# Mutating a nanobody against a putative bacterial transcriptional regulator

The target was a putative transcriptional regulator from bacteria, possibly a single domain of the full protein.

Target sequence: MTDQIQNMPNRSEIAKIFGEVLQELRRKRGLSQEEFGFECELHRTYISLLERGKRIPSLTTIIQLAIVLKVSPSEIVRQVEARLGWPATNIFD

Starting nanobody, 115 residues: QVQLVESGGALVQPGGSLRLSCAASGFTVYSYNMRWYRQAPGKEREWVAGMPRGTSGASYEDSVKGRFTISRDDARNTVYLQMNSLKPEDTAVYYCNVKLTTNYWGQGTQVTVSS

Here is the predicted structure of the unmutated complex.
């Protein structure tokens, strides 16, 4: 039986999916990368790196982003899970 | 109480310049992120520029970069927007904003760029 951690998406795939989720949520708020970075107190360049999948954010960063996006931090993670195809069922039994 | 009062709006010709002022009271402009927004008739209010709290550098909407400069005078507790090379599409009511526990807005100042 294969260890379940060995089936985990790699770091690059996770970062790419996070970036797509972030960009979609930002655009729904009508925020440019510049305004969004300003509101998050993050550099515009860092926002661009996140959205292009070149960085994996810390939990603290996810919380900062969520506050400005007016969603719970868990909603951001949920959307990442959905795009990764993360099972909603008890695969960890 | 928190108050923001914009001034300096005027009618100007294309290519002209204006400096808007936002006099603040009830808080220290140094300690909070300050913003300029604008709203043209029939359009949503849009962000123009931000002055981060402290001594950090300013941020701008792409359409105004290189033409507009946000600045702050801590001694006068006032934020400015220097607007150069004005275009008809810059015509709007300009608002100053601070976000404390809630959003605070000034009354707005009208800028009209007439061709």
């Amino acid at each position: 039986m294969t260890d379940q951690i060995q089936n985990m998406p790699n770091r690059s795939e996770i970062a790419k999916i996070f970036g797509e989720v972030l960009q979609e949520l930002r655009r729904k708020r009508g925020l440019s990368q510049e305004e969004f970075g300003f509101e998050c107190e993050l550099h515009r360049t860092y926002i661009s790196l996140l959205e292009r999948g070149k960085r994996i954010p810390s939990l603290t960063t996810i919380i900062q982003l969520a506050i400005v996006l007016k969603v719970s931090p868990s909603e951001i993670v949920r959307q990442v899970e959905a795009r990764l195809g993360w099972p909603a069922t008890n695969i960890f039994d | 109480q928190v108050q923001l009062v914009e001034s300096g709006g005027a009618l100007v010709q294309p290519g002209g310049s204006l400096r808007l002022s936002c006099a603040a009271s009830g808080f220290t402009v140094y300690s909070y992120n300050m913003r300029w927004y604008r709203q043209a008739p029939g359009k949503e209010r849009e962000w123009v520029a931000g002055m981060p709290r402290g001594t950090s550098g300013a941020s701008y909407e792409d359409s105004v970069k290189g033409r507009f400069t946000i600045s702050r005078d801590d001694a006068r507790n006032t934020v400015y927007l220097q607007m150069n090379s004005l275009k008809p599409e810059d015509t709007a009511v300009y608002y100053c904003n601070v976000k404390l526990t809630t959003n605070y807005w000034g009354q707005g100042t009208q800028v009209t760029v007439s061709s």

The site comprised the target's Glu34, Glu35, Gly37, Phe38, Glu39 and Arg44 in helices, and Glu41, Leu42 and His43 in loops. Numbering runs sequentially along each chain and follows no antibody scheme. All structures and outcomes here are computational predictions, and none came from an assay.

In the starting model, the binder's Asn33, Arg35, Trp47, Pro52 and Ser59 lay against the target's Phe38. Salt bridges ran from the binder's Arg35 and Lys99 to Glu39, from Arg53 to Glu41, and from Lys65 to Glu34. Each round mutated the running best and was compared with it. Mutated residues always belong to the binder, and their contact partners to the target.

## Round 1: Asn33 to Gly, Ser59 to Phe

The sequence containing Asn33 to Gly in CDR1 and Ser59 to Phe in CDR2 was predicted to bind far more loosely. Asn33 had rested on Phe38 and hydrogen-bonded to Glu41, whereas glycine made no lasting contact. Phe59 kept serine's contacts with Glu34 and Phe38 and added Gly37. The binder's Tyr60 gained a backbone hydrogen bond to Glu34, and its Asp62 a salt bridge to Arg44. Losing the side chain at 33 may have outweighed these gains. The starting design remained the running best.

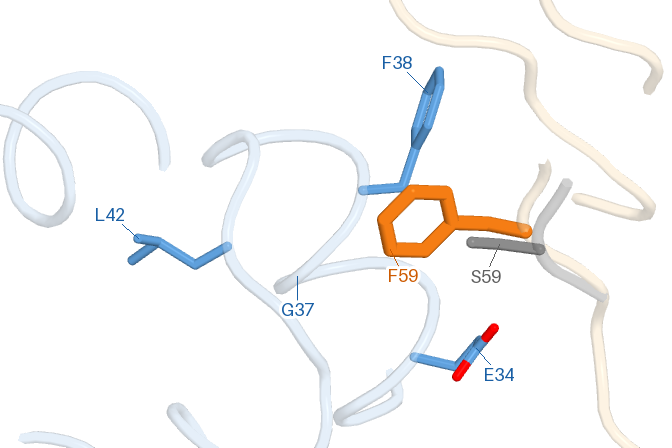
Ser59 to Phe beside the target's Glu34, Gly37, Phe38 and Leu42, with the old side chain gray, the new one orange and target residues blue. Only one of the repeated predictions is pictured each time, with dashes for its possible hydrogen bonds; the text goes by what most predictions agree on, which may be fewer bonds.

## Round 2: Asn33 to Lys, Pro52 to Gly

For the variant with Asn33 to Lys and Pro52 to Gly in CDR2, the modelled interface bound better. Lys33 lay against Phe38 and Glu41, formed salt bridges with Glu39 and Glu41, and hydrogen-bonded to the Glu39 backbone. Gly52 only grazed Phe38, where proline had packed, and the binder's Ser59 lost contact with Glu34. Lysine's long, positively tipped chain plausibly suited an aromatic ring flanked by acids, though neither mutation was tested alone. Both were carried forward.

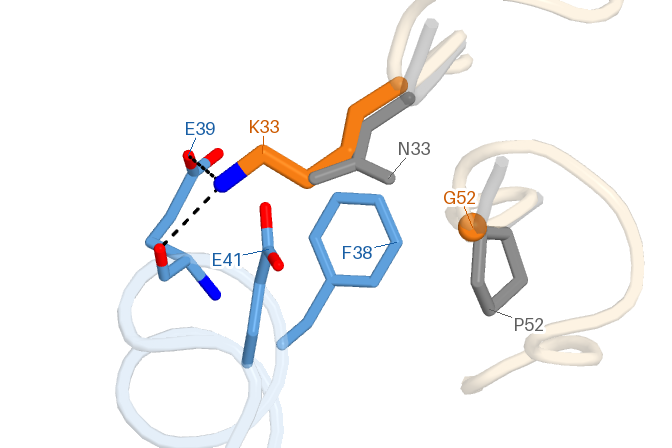
Asn33 to Lys and Pro52 to Gly near the target's Phe38, Glu39 and Glu41.

## Round 3: Lys33 to Arg, Ser59 to Lys

Lys33 to Arg with Ser59 to Lys was expected to lower affinity. Arg33 kept the packing and the Glu41 salt bridge but lost both links to Glu39, while Lys59 simply lay on Phe38 as serine had. Positive charge alone seemed insufficient, perhaps because arginine's broad, flat tip fitted less well than lysine's compact one. Neither mutation was kept.

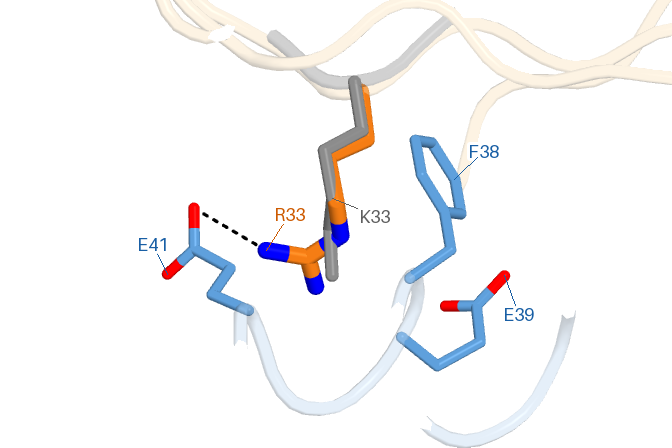
Lys33 to Arg beside the target's Phe38, Glu39 and Glu41.

## Round 4: Gly50 to Trp, Met51 to Thr

The model suggested that Gly50 to Trp and Met51 to Thr, both in CDR2, left affinity far lower than before. Both original residues had only brushed Phe38. The variant could not be placed reliably, so its contacts were unknown. Tryptophan may have filled space that Phe38 needed. The round 2 design stayed in place.

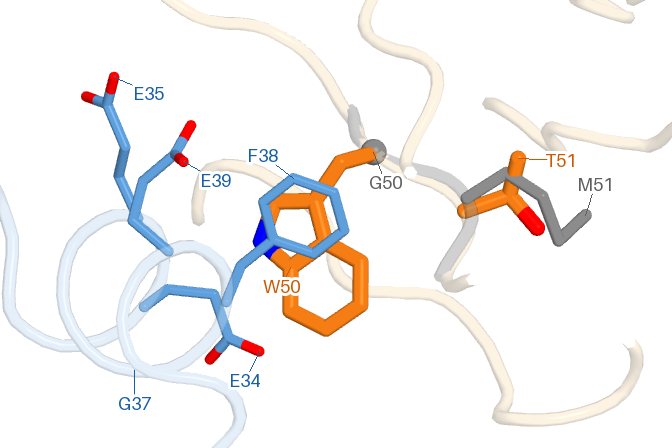
Gly50 to Trp and Met51 to Thr, overlaid on the earlier pose near the target's Glu35, Phe38 and Glu39.

## Round 5: Lys33 to Asp, Arg53 to His

Swapping in Lys33 to Asp and Arg53 to His in CDR2 gave a far weaker predicted binder, with no dependable pose. Both original residues had formed salt bridges with Glu41. Aspartate would bring negative charge toward the glutamates, and mostly neutral histidine would be a poor substitute for arginine. The pair was dropped.

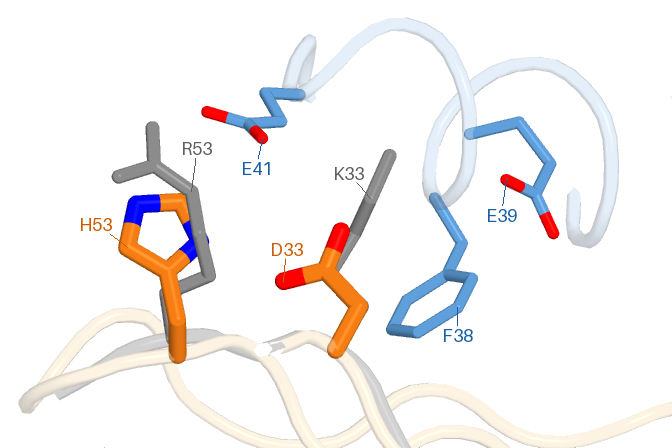
Lys33 to Asp and Arg53 to His, overlaid on the earlier pose by the target's Phe38, Glu39 and Glu41.

## Round 6: Lys33 to Tyr, Lys99 to Tyr

With Lys33 to Tyr and Lys99 to Tyr in CDR3, the computed interaction was strongly disfavoured. Both lysines had paired with Glu39, and tyrosine can donate a hydrogen bond but offers no positive charge. That loss may explain why no convincing complex emerged. The lysines stayed.

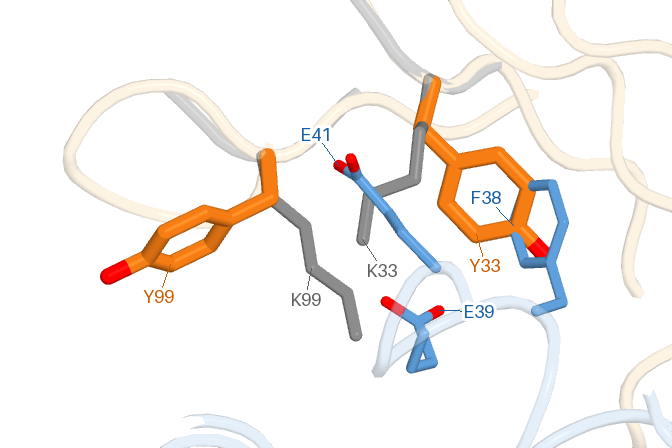
Lys33 to Tyr and Lys99 to Tyr, overlaid on the earlier pose by the target's Phe38, Glu39 and Glu41.

## Round 7: Arg35 to Tyr, Gly50 to Leu

The sequence containing Arg35 to Tyr in CDR1 and Gly50 to Leu was predicted to bind much more loosely. Arg35 had both packed against Phe38 and paired with Glu39. Tyrosine could not supply that charge, and leucine may have crowded Phe38, but the pose was too uncertain to tell. Both were discarded.

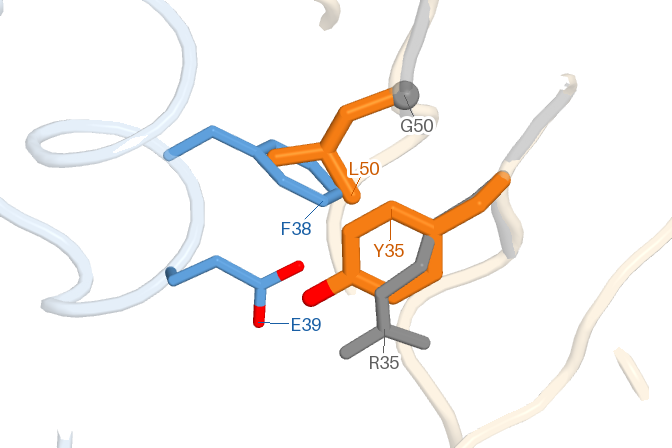
Arg35 to Tyr and Gly50 to Leu, overlaid on the earlier pose by the target's Phe38 and Glu39.

## Round 8: Lys33 to Arg, Gly50 to Lys

For the variant with Lys33 to Arg and Gly50 to Lys, the modelled interface bound far worse and had no trustworthy arrangement. Arg33 had still allowed a defined complex in round 3, which cast suspicion on the long side chain at 50, despite a charge suited to this acidic site. The running best was unchanged.

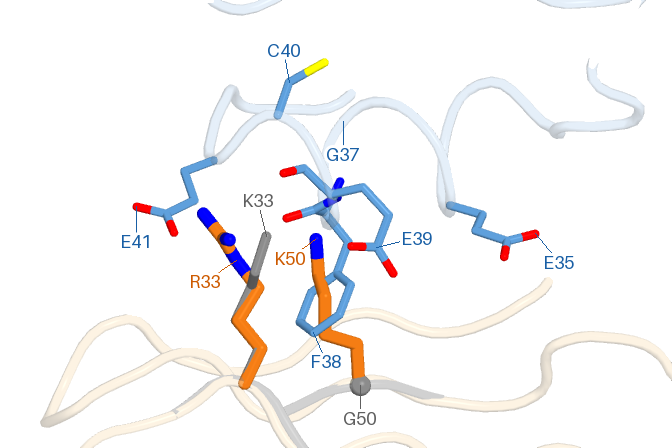
Lys33 to Arg and Gly50 to Lys, overlaid on the earlier pose near the target's Glu35, Phe38, Glu39 and Glu41.

## Round 9: Gly50 to Arg, Ser59 to Phe

Gly50 to Arg with Ser59 to Phe was expected to lower affinity sharply. Both positions had bordered Phe38, and the variant found no reliable pose. Since Phe59 had been accommodated in round 1, arginine's bulk at 50 was the likelier cause. Neither was retained.

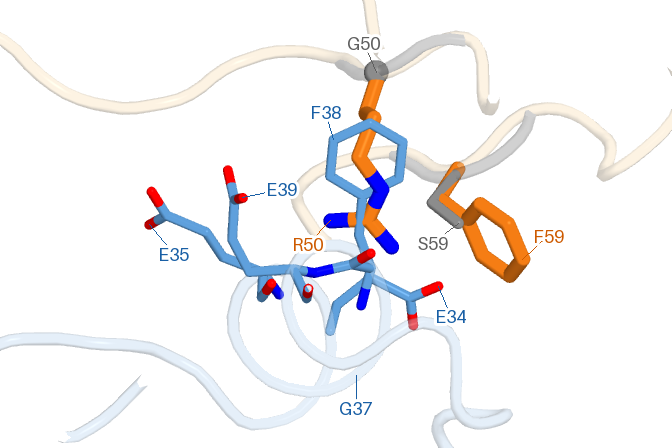
Gly50 to Arg and Ser59 to Phe, overlaid on the earlier pose near the target's Glu34, Gly37 and Phe38.

## Round 10: Arg35 to His, Lys99 to Tyr

The model suggested that Arg35 to His and Lys99 to Tyr left affinity far below the running best. His35 still lay on Phe38 but offered Glu39 a hydrogen bond in place of a salt bridge. Tyr99 lost lysine's salt bridge and made no persistent contact. Weaker charge pairing around Glu39 probably accounted for the drop, and the pair was set aside.

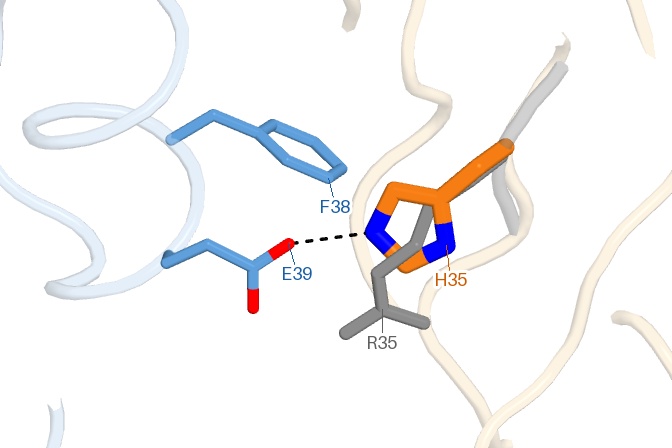
Arg35 to His beside the target's Phe38 and Glu39.

## Round 11: Lys33 to Tyr, Gly50 to Asn

Swapping in Lys33 to Tyr and Gly50 to Asn produced a much weaker predicted binder that could not be positioned with confidence. Tyrosine removed the charge facing Glu39 and Glu41, and even asparagine may have been too large beside Phe38. The round 2 design was retained.

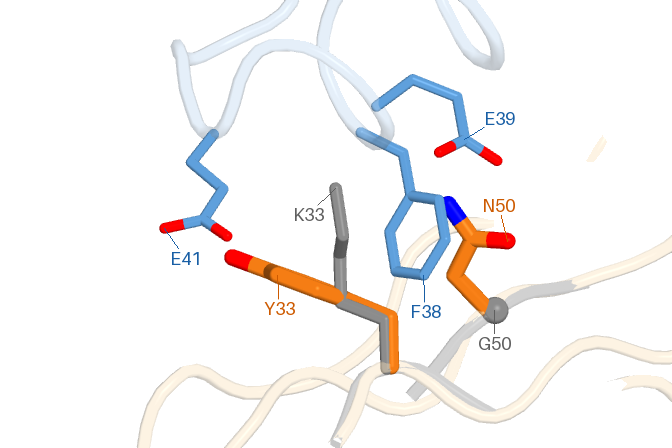
Lys33 to Tyr and Gly50 to Asn, overlaid on the earlier pose by the target's Phe38, Glu39 and Glu41.

## Round 12: Ala58 to Thr, Ser59 to Trp

With Ala58 to Thr and Ser59 to Trp, both in CDR2, the computed interaction was favoured. Position 58 made no lasting contact before or after. Ser59 had packed only on Phe38, whereas Trp59 spread over Glu34, Gly37, Phe38, Glu41 and Leu42 and hydrogen-bonded to the Leu42 backbone.

The binder's Arg53 and Tyr60 gained backbone hydrogen bonds to Glu41 and Glu34, respectively. Its Asp62 no longer sat close to the like-charged Glu34, though Lys33 gave up its Glu41 salt bridge. Tryptophan's broad ring and NH donor probably drove the gain, but a contribution from Thr58 could not be excluded. This variant became the running best.

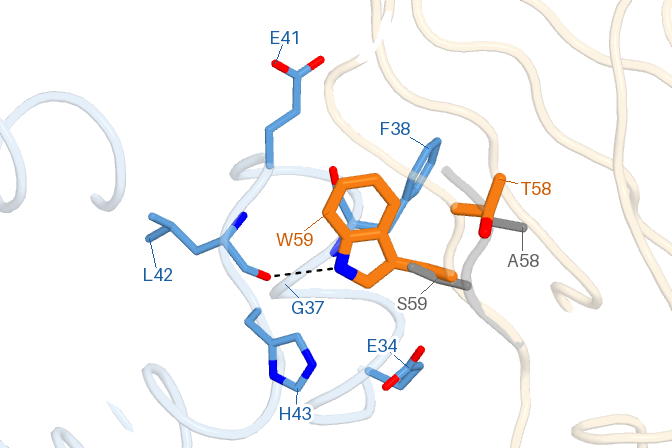
Ala58 to Thr and Ser59 to Trp near the target's Glu34, Gly37, Phe38, Glu41 and Leu42.

## Round 13: Lys33 to Arg, Arg35 to Phe

The sequence containing Lys33 to Arg and Arg35 to Phe was predicted to bind far more loosely, without a settled pose. Both original residues had packed on Phe38 and paired with Glu39. Phenylalanine carries no charge, and Arg33 had missed Glu39 in round 3, so that glutamate may have lost both partners. Neither mutation was adopted.

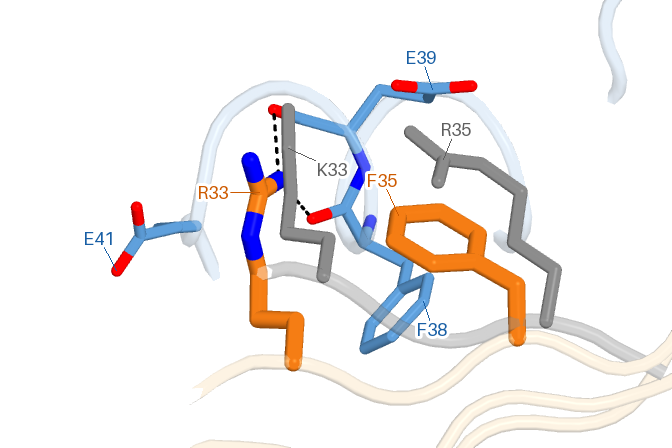
Lys33 to Arg and Arg35 to Phe near the target's Phe38, Glu39 and Glu41.

## Round 14: Gly52 to Arg, Ser56 to Asn

For the variant with Gly52 to Arg and Ser56 to Asn, both in CDR2, the modelled interface bound far worse. Gly52 had skimmed Phe38 and Glu41, and Arg52 formed a salt bridge with Glu41. Asn56 lost serine's light touch on Glu41. The binder's Lys33 regained its Glu41 salt bridge, and its Glu61 hydrogen-bonded to the target's Ser32.

However, the Arg53 backbone bond to Glu41 and the Trp59 packing on Leu42 disappeared, and Asp62 again approached Glu34. The added salt bridges apparently could not offset a poorer CDR2 fit. The round 12 design stood.

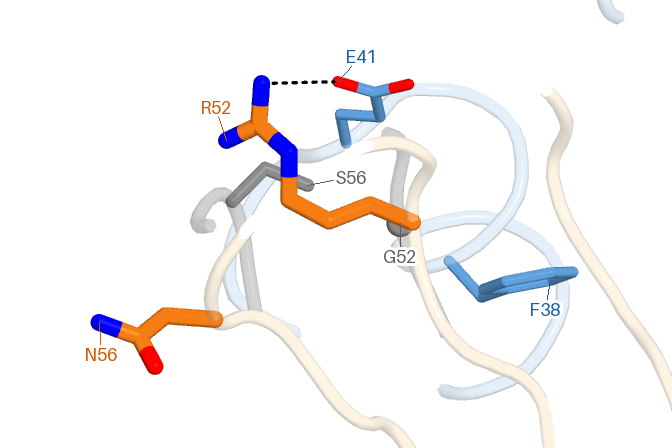
Gly52 to Arg and Ser56 to Asn near the target's Phe38 and Glu41.

## Round 15: Lys33 to Leu, Arg35 to Tyr

Lys33 to Leu with Arg35 to Tyr was expected to lower affinity greatly, and no credible pose emerged. Either new side chain could in principle pack on Phe38, but neither could replace a salt bridge to Glu39. Both were discarded.

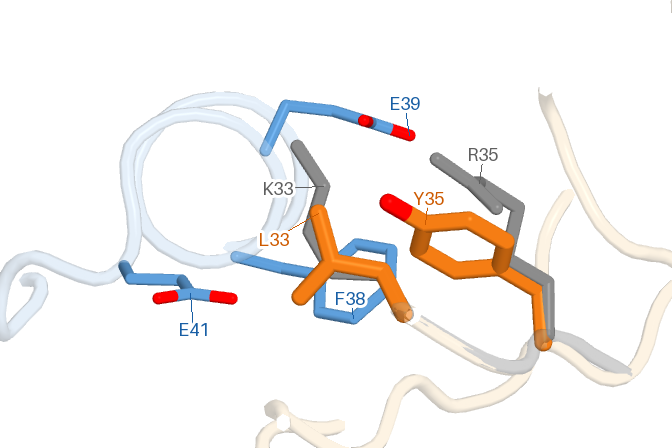
Lys33 to Leu and Arg35 to Tyr, overlaid on the earlier pose by the target's Phe38, Glu39 and Glu41.

## Round 16: Gly52 to Pro, Ser56 to Asn

The model suggested that Gly52 to Pro and Ser56 to Asn left affinity much lower than before. Pro52 packed on Phe38 again, and Asn56 made no stable contact. As in round 14, Lys33 paired with Glu41, Glu61 reached Ser32, and Arg53 lost its backbone bond. Trp59 picked up His43 but left Glu34 and Glu41.

The loop may have needed glycine's flexibility at 52, although Asn56, shared by both rounds, could equally have been responsible. The running best did not change.

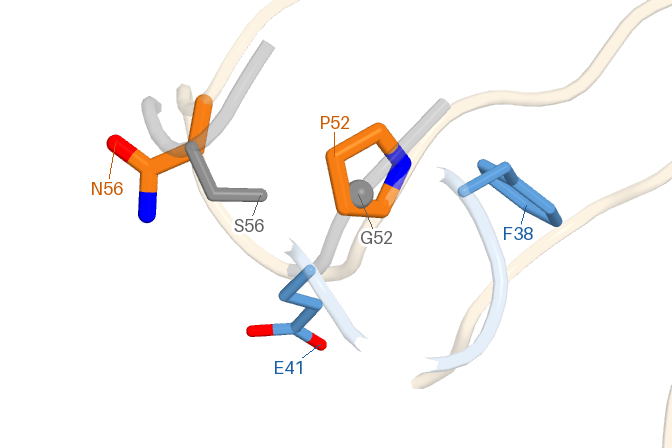
Gly52 to Pro and Ser56 to Asn near the target's Phe38 and Glu41.

## Round 17: Arg35 to Lys, Gly50 to Pro

Swapping in Arg35 to Lys and Gly50 to Pro gave a far weaker predicted binder with no reliable placement. Lysine kept the charge but might not have matched arginine's reach to Glu39, while proline could have distorted the backbone beside Phe38. The two effects could not be separated, and neither mutation was kept.

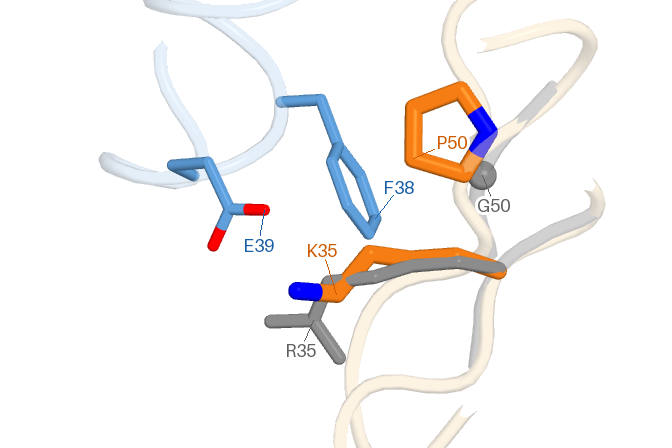
Arg35 to Lys and Gly50 to Pro, overlaid on the earlier pose by the target's Phe38 and Glu39.

## The resulting design

The best design overall came from round 12 and carried Asn33 to Lys, Pro52 to Gly, Ala58 to Thr and Ser59 to Trp. Its predicted binding was far better than that of the start, with moderate confidence in the modelled interface.

Final sequence: QVQLVESGGALVQPGGSLRLSCAASGFTVYSYKMRWYRQAPGKEREWVAGMGRGTSGTWYEDSVKGRFTISRDDARNTVYLQMNSLKPEDTAVYYCNVKLTTNYWGQGTQVTVSS

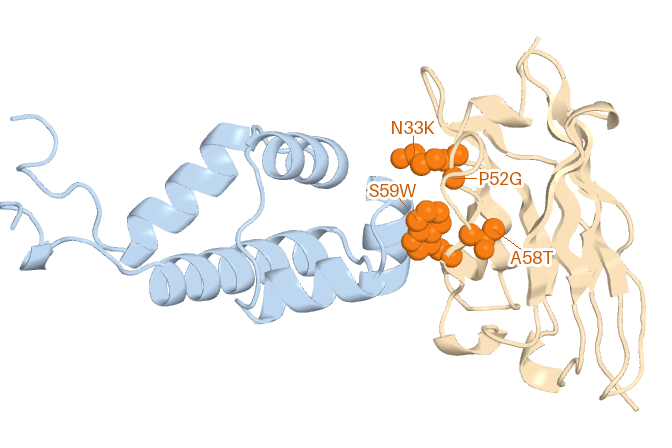
The whole final complex, with the target pale blue, the binder pale orange and side chains that differ from the start as orange spheres.

## What this target wants from a binder

The predictions favoured packing around the target's Phe38 combined with positive charge facing its glutamates. The binder's Lys33, Arg35 and Lys99 paired with Glu39, and Arg53 with Glu41. At 59 they favoured tryptophan, which covered Phe38 and its neighbours and bonded to the Leu42 backbone. The framework also took part, though these positions were never varied: Trp47 packed on Glu34, Glu35 and Phe38, the Tyr60 backbone and Lys65 engaged Glu34, and Asp62 paired with Arg44.

The predictions argued against neutral or acidic replacements for the basic residues at 33, 35, 53 and 99, and even variants with lysine and arginine swapped fared worse. They also favoured keeping Gly50, since every variant that replaced it lacked a dependable pose, and leaving Gly52 and Ser56 together in CDR2. Because all mutations came in pairs, these preferences remain inferences about each position.